# Reading an antibody interface on holo-[acyl-carrier-protein] synthase

The surface this antibody covers is a patch of helices and loops, where charged and polar side chains lie beside a cluster of phenylalanines. It belongs to holo-[acyl-carrier-protein] synthase from Clostridium botulinum. All structures and binding changes here are computed predictions, not laboratory measurements.

Target sequence: MIKGIGTDIVEIERIKKAIESNPNFINRFFTEKEIEYFKLRKFNANTISGNFAAKEAVSKALGSGFRGFGLMDIEVLRDELGKPIVNLSDKLYKMFNLDNYNIFISISHSNTDAIAYAIIEVI

Starting antibody Fv: VH: QVQLQQSGPRLVRPSQTLSLTCAISGDSITNSQVQWSWIRQSPSRGLEWLGRTYYNKKWLNYYAVSVKSRITVNPDTSRNQFTLQLNSVTPEDTALYYCARLLLVDKGSGFFDYWGQGTLVTVSS VL: QSALTQPASVSGSPGQSITISCTGTSSFIARRLYVSWYQQHPDKAPKVLLYDDSKRPSGVSSRFSGSKSGNTASLTISGLQAEDQADYHCSSDADFFTYVFGGGTKLTVL

In silico complex, binder last:
């Protein structure tokens, strides 16, 4: 049973401007593991924007947006096949009672925009 | 102790350029942990952020959309100061102008921790 | 119109607690932003009270506290004192590289 669905679209140029204008932007919104992944991708703006959009999509799928938690509580990594995977903080698991849920995301981008889609499914 | 000292004319005619200077003591204009801003205050608009400048391998500027076409914020590293230039002023630009330091916070947002004394600029013929 | 909305005025008596709200638009950017709070006495420059929704810089009294729920941030002043009579402004980096202020709230201590 689908519990929630979320989508988000992010203009890549706005993410580039944010990184340039605020030297702490990356550290503010992304976990150390995400930053390690970005280093492997040479801080490609498409990758960063995709991860940002994915965090937003997950927050919308939870049904609240960012209420009582932040972007750091949602970690977006890749498995060995390059598929996006989501790790949530313990705080979110307790807040939304997620013990028996699966979370799926998909990320795509053009030259100008990144889009993410998130589905939360009850097991 | 960080101090921001403002100077510049208090009366400017319509269509002219408003120009203010903010001198920094107790910090360097190239401090990588801070950014340098201009903010104004009027009864009708309250506090209004105008723009900022900072150094990251080069000088970068970001301006509020409302003034983007008319504003320039210029650093002067030799004098450790920065200026505001606002072109083509109208009476709507009459306000109390502040310079302010934006302190960056790791893993958080920045905030304005030091402010100049304020300069009331009147735009009138 | 400001992207951050505050009540124009609030009032309270000495010793009471009061809360000042700051509500952002439901824009994509506003939902992710931290809020800071400034106190401004007459003829003085603003002074920061809180940053990142609830953090106090060194030297700010613990009577000032902050919270955020959804798109609304709150500044709470406990044990209200006459010297707290001032204007209070909220602020946020609404578009990651620009800053906005709320319209301000005049606090009157009766």

Antibody residues are marked VH or VL and numbered sequentially along each chain. Each mutant is made from, and compared with, the best design so far, called the reference.

## CDR-L3 and CDR-H3

What does VL F97L, which replaces a CDR-L3 ring lying against target Lys17 and Ser21, do to the strength of the complex?

Nothing notable is predicted, and the start remains the reference. Leucine keeps Lys17 but leaves Ser21, while VH Arg52 loses its hydrogen bond to the Ser21 backbone. A smaller hydrophobic side chain seems sufficient.

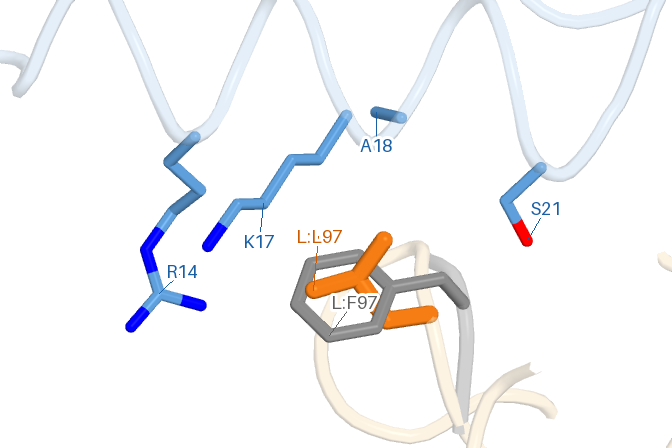
VL F97L, with the old side chain gray, the new one orange, and target Arg14, Lys17, Ala18 and Ser21 blue. The close-ups each come from a single predicted structure, whose polar contacts are dashed; the text goes by what most predictions agree on, which may be fewer bonds.

Is VH G108A, at a CDR-H3 glycine that grazes target Arg28, worth synthesizing for tighter binding?

No, it is predicted to bind worse. The mutant cannot be placed reliably on the target. Perhaps the loop lacks room for a methyl group or needs glycine's backbone freedom.

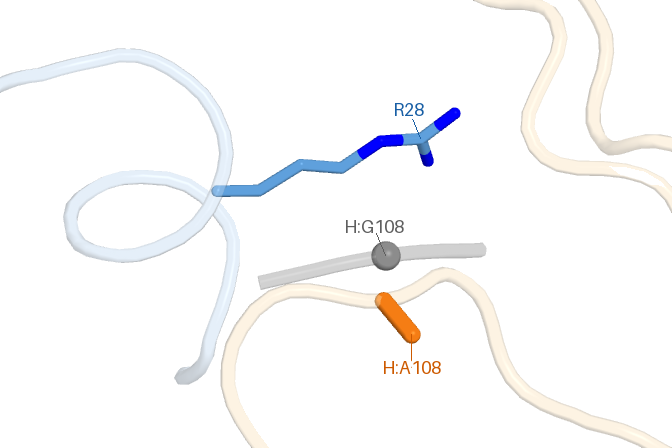
VH G108A beside target Arg28.

Does VH K107D, at a CDR-H3 lysine resting on target Asn27, raise, lower or preserve binding?

It lowers predicted binding sharply. No dependable pose emerges, but aspartate is shorter and oppositely charged, so lost reach or altered charge could be responsible.

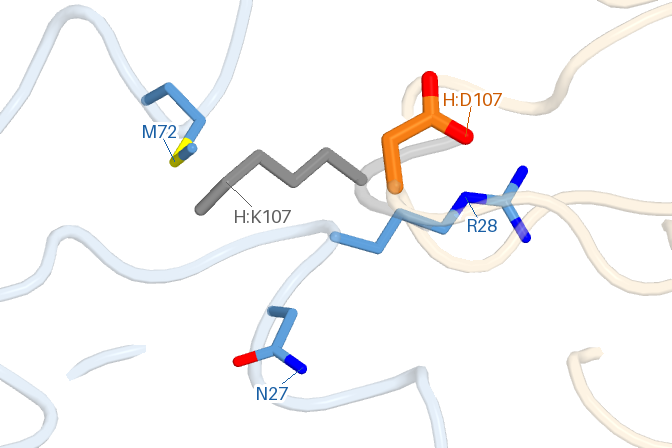
VH K107D with target Asn27, Arg28 and Met72.

VH Asp106 brushes target Asn24 and Asn27, while VL Asp93 forms a salt bridge with target Arg28. Is the mutant combining VH D106Q and VL D93T worse at binding than the reference?

Yes, it is predicted to be far worse, and its placement is uncertain. Losing the salt bridge is a plausible cause, though the swaps cannot be judged separately.

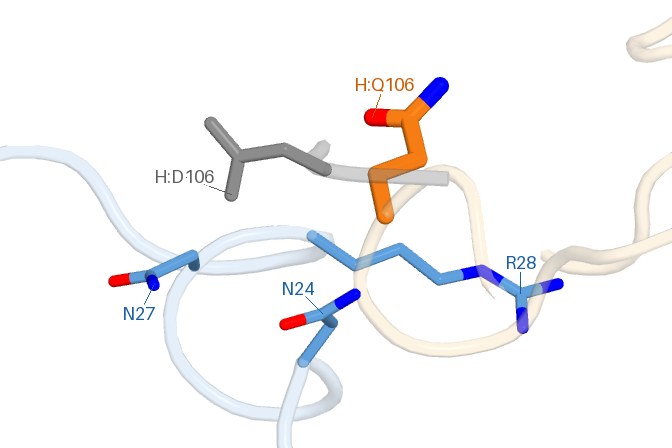
VH D106Q, laid onto the reference's pose, with target Asn24, Asn27 and Arg28.

## The VH loops and neighboring CDR-L1

Does VH L60F, at a CDR-H2 leucine touching target Glu20, cost anything in binding?

No, modelled binding holds, and the reference stays. The ring also rests on Glu20, and the VL Phe96 backbone gains a hydrogen bond to target Ser21. There appears to be room for extra bulk.

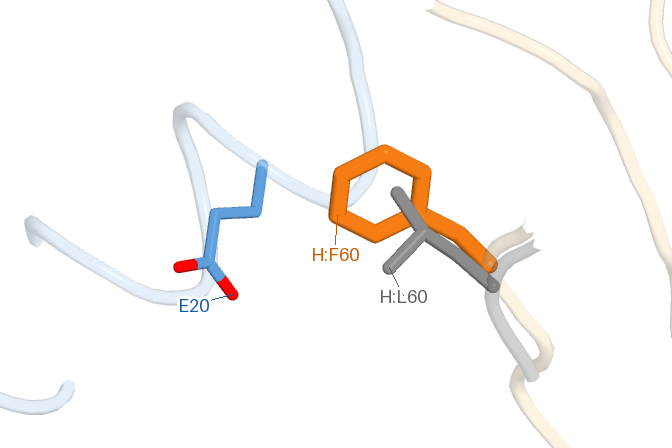
VH L60F beside target Glu20.

Does VH G108D, at the glycine skimming target Arg28, undermine what the reference does well?

Yes, predicted binding falls steeply. Aspartate might seem a natural partner for arginine, yet no trustworthy pose results. Since alanine also hurts, space or backbone shape probably matters more than charge pairing.

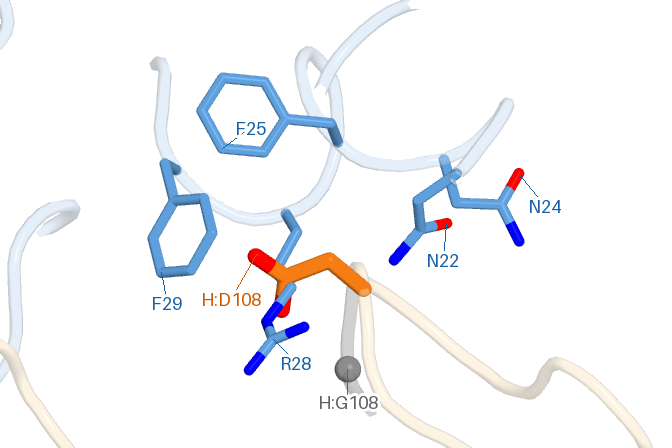
VH G108D, laid onto the reference's pose, with target Asn22, Asn24, Phe25, Arg28 and Phe29.

What does VH D106Y, at the aspartate lightly touching target Asn24 and Asn27, do to the strength of the complex?

Its computed strength hardly moves, so the swap is not kept. Tyrosine lies against Asn27. This tolerance points toward VL D93T in the earlier double mutant, without proving it responsible.

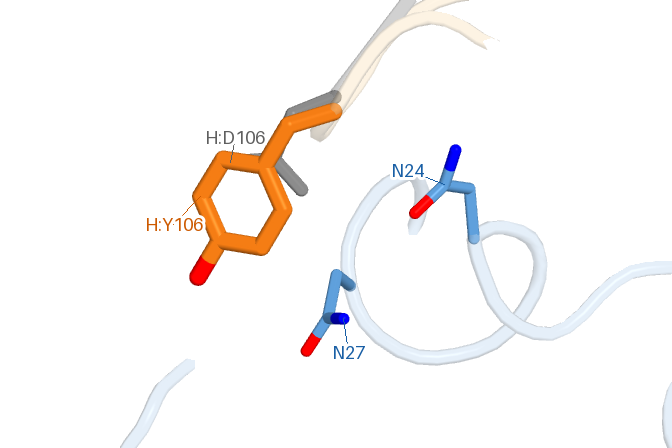
VH D106Y with target Asn24 and Asn27.

VH Arg52 in CDR-H2 hydrogen-bonds to the side chain and backbone of target Ser21, and VL Tyr34 in CDR-L1 leans on target Arg28. Is VH R52T with VL Y34W worth synthesizing?

No, it is expected to bind far worse, and its position on the target is unresolved. Threonine may fall short of Ser21, tryptophan may crowd Arg28, or both.

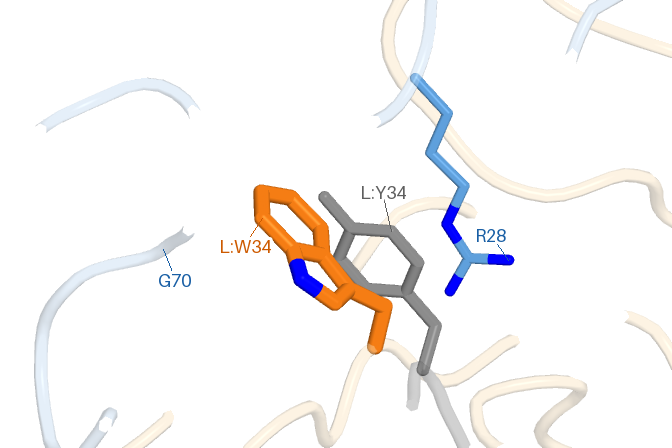
VL Y34W with target Arg28 and Gly70.

VH Tyr54 in CDR-H2 rests on target Ser21 and hydrogen-bonds to the backbones of Glu20 and Ser21. Does VH Y54N raise, lower or preserve binding?

It raises predicted binding, and this mutant becomes the reference. Asparagine keeps the Ser21 backbone bond, although VH Arg52 loses its own. Target Glu20 gains a backbone hydrogen bond with VH Asn56 and a salt bridge with VH Lys58, while VH Leu104 reaches target Asn22. The smaller side chain probably lets the loop settle closer.

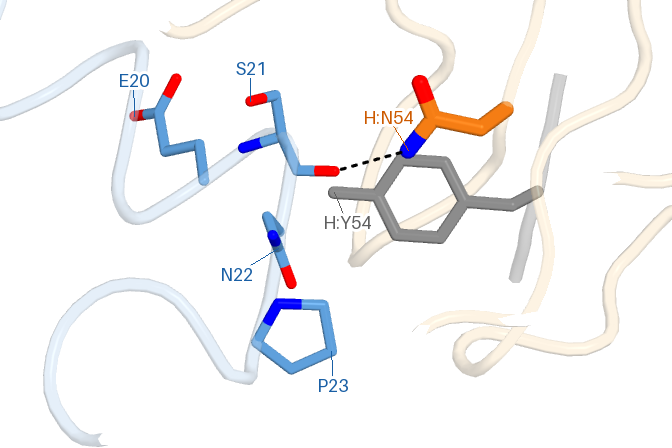
VH Y54N with target Glu20, Ser21, Asn22 and Pro23.

## The VL loops and the phenylalanine cluster

VL Phe96 in CDR-L3 now nestles among target Arg14, Ile15, Ala18, Phe25, Phe29 and Phe52. Is VL F96V worse at binding than the reference?

Yes, it is modelled as worse. Valine retains only Ala18 and Phe25. VH Asp106 loses a hydrogen bond to target Asn27, while the VH Gly108 backbone gains one to target Asn22. Valine is likely too small for this largely hydrophobic pocket.

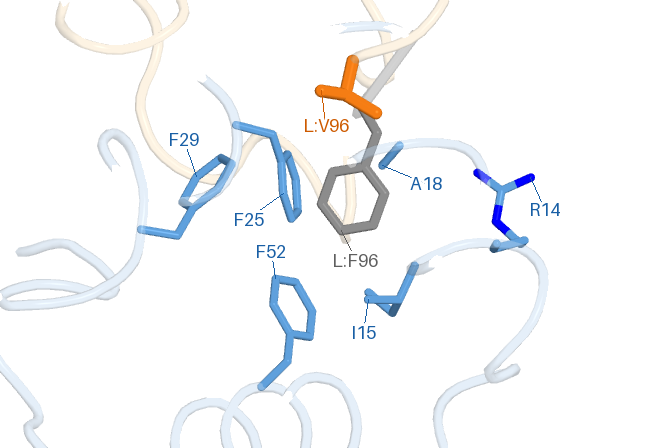
VL F96V among target Arg14, Ile15, Ala18, Phe25, Phe29 and Phe52.

Does VL R32Y, at a CDR-L1 arginine whose backbone hydrogen-bonds to target Arg28, cost any binding?

No cost is predicted, nor any gain, so arginine stays. Tyrosine instead lies against target Glu56 and Leu71, and VL Phe97 leaves target Arg14. The new packing may offset what is lost.

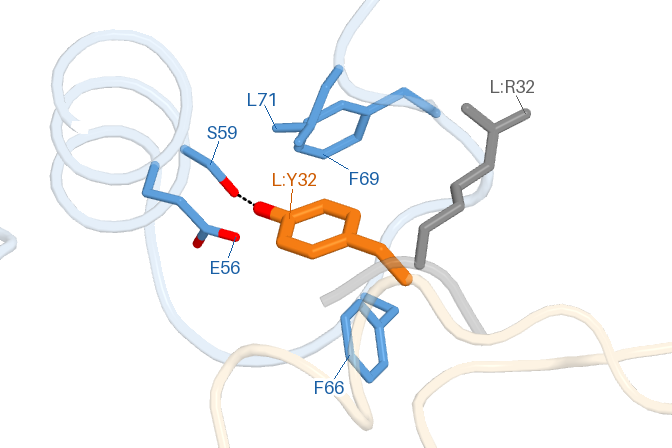
VL R32Y, with the reference laid onto the new pose, near target Glu56, Ser59, Phe66, Phe69 and Leu71.

Does VL F96H, at the ring seated in the target's phenylalanine cluster, undermine what the reference does well?

Yes, computed binding drops. Histidine touches only target Phe25 and Phe29. Taken with valine, this suggests that the pocket needs both bulk and hydrophobicity.

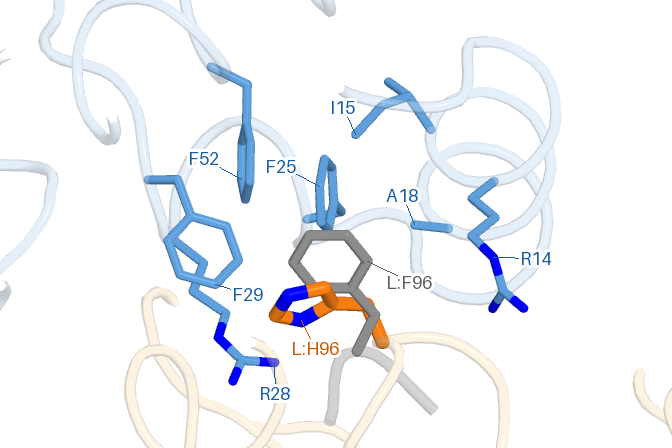
VL F96H among target Arg14, Ile15, Ala18, Phe25, Arg28, Phe29 and Phe52.

## Around target Lys17 to Asn24

What does VH L104Y, at a CDR-H3 leucine lying on target Asn22 and Pro23, do to the strength of the complex?

It is predicted to weaken it. Tyrosine keeps those contacts, but hydrogen bonds vanish between VH Asn54 and the target Ser21 backbone, and between VH Asp106 and target Asn27. The larger ring may displace its neighbors.

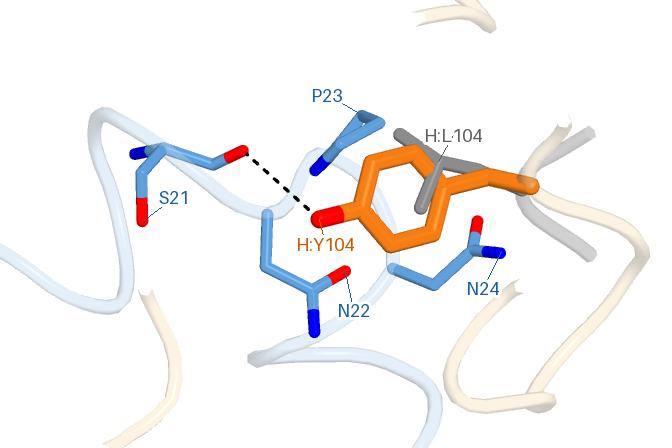
VH L104Y with target Ser21, Asn22, Pro23 and Asn24.

VL Phe97 touches target Arg14, Lys17 and Ala18 in the current reference. Is VL F97L worth synthesizing in this setting?

Yes, likely so: predicted binding improves, and this mutant becomes the reference. Leucine keeps Lys17 and Ala18, while VH Leu104 leaves target Pro23 and VL Phe96 leaves Ala18. These contacts do not explain the gain. The same swap is neutral in the starting design, so its value apparently depends on VH Y54N.

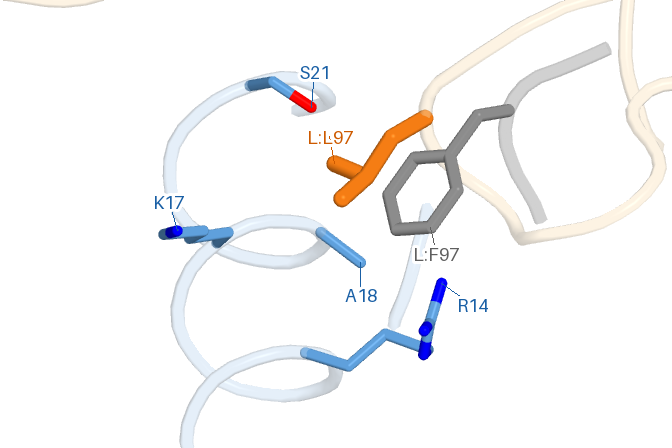
VL F97L with target Arg14, Lys17, Ala18 and Ser21.

Does VH R52N, at the arginine hydrogen-bonded to target Ser21, raise, lower or preserve binding?

It greatly lowers modelled binding. Asparagine finds no lasting target contact, although VH Tyr62 now rests on Ser21. Arginine's reach probably matters, which also fits the double mutant containing VH R52T.

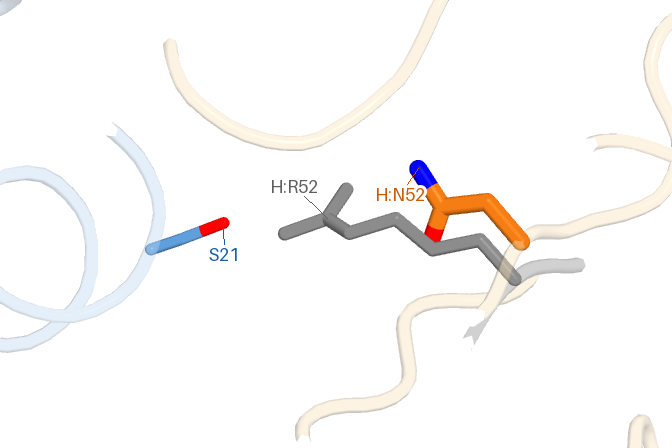
VH R52N beside target Ser21.

VH Leu60 now lies against target Glu20 and Ser21, and VH Val105 in CDR-H3 only grazes target Asn24. Is VH L60F with VH V105T worse at binding than the reference?

No, it is predicted to be better and becomes the reference. Phenylalanine keeps leucine's contacts, and the threonine backbone hydrogen-bonds to Asn24. VH Asn56 and VH Leu104 meet target Pro23, and VH Asp106 bonds to target Asn27 through its backbone instead of its side chain. VH Gln35 loses its bond to the Ser21 backbone, and VH Lys58 its salt bridge with Glu20. The loops may sit more snugly, but neither swap is tested alone in this background.

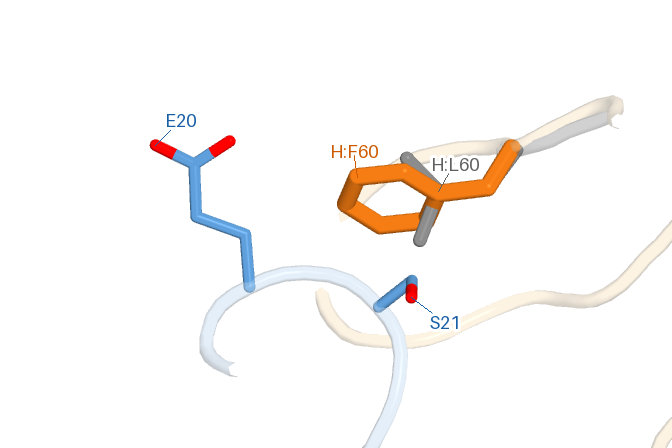
VH L60F with target Glu20 and Ser21.

## The whole interface

The best design carries VH Y54N, VH L60F, VH V105T and VL F97L. It is predicted to bind far better than the start, with a confidently modelled interface.

Its sequence: VH: QVQLQQSGPRLVRPSQTLSLTCAISGDSITNSQVQWSWIRQSPSRGLEWLGRTNYNKKWFNYYAVSVKSRITVNPDTSRNQFTLQLNSVTPEDTALYYCARLLLTDKGSGFFDYWGQGTLVTVSS VL: QSALTQPASVSGSPGQSITISCTGTSSFIARRLYVSWYQQHPDKAPKVLLYDDSKRPSGVSSRFSGSKSGNTASLTISGLQAEDQADYHCSSDADFLTYVFGGGTKLTVL

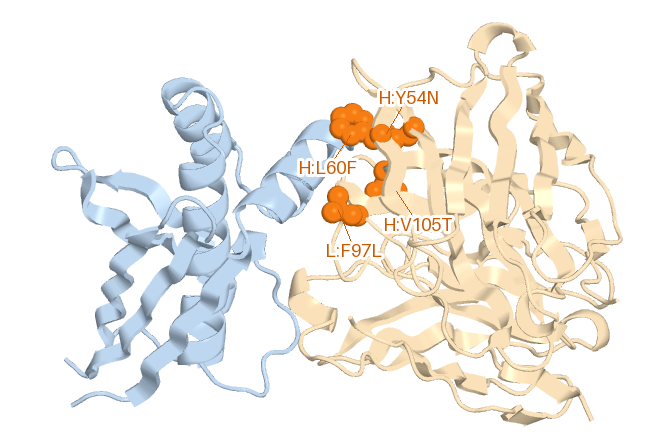
The whole final complex, with the target pale blue, the antibody pale orange and side chains that differ from the start as orange spheres.

What does this target want from a binder?

The predictions favor a large hydrophobic ring at VL 96, against target Ile15, Phe25, Phe29 and Phe52. At target Ser21, they favor a long arginine at VH 52 and a compact asparagine at VH 54. With that asparagine present, leucine suits VL 97, and VH Phe60 with VH Thr105 helps as a pair. Salt bridges join VL Asp93 to target Arg28, and VL Arg31 and Arg32 to target Glu56, though their individual worth is unproven.

VH 106 and VL 32 each tolerate tyrosine. The predictions argue against a small or polar residue at VL 96, a shorter one at VH 52, tyrosine's bulk at VH 104, aspartate in place of VH Lys107, and adding a side chain at VH Gly108.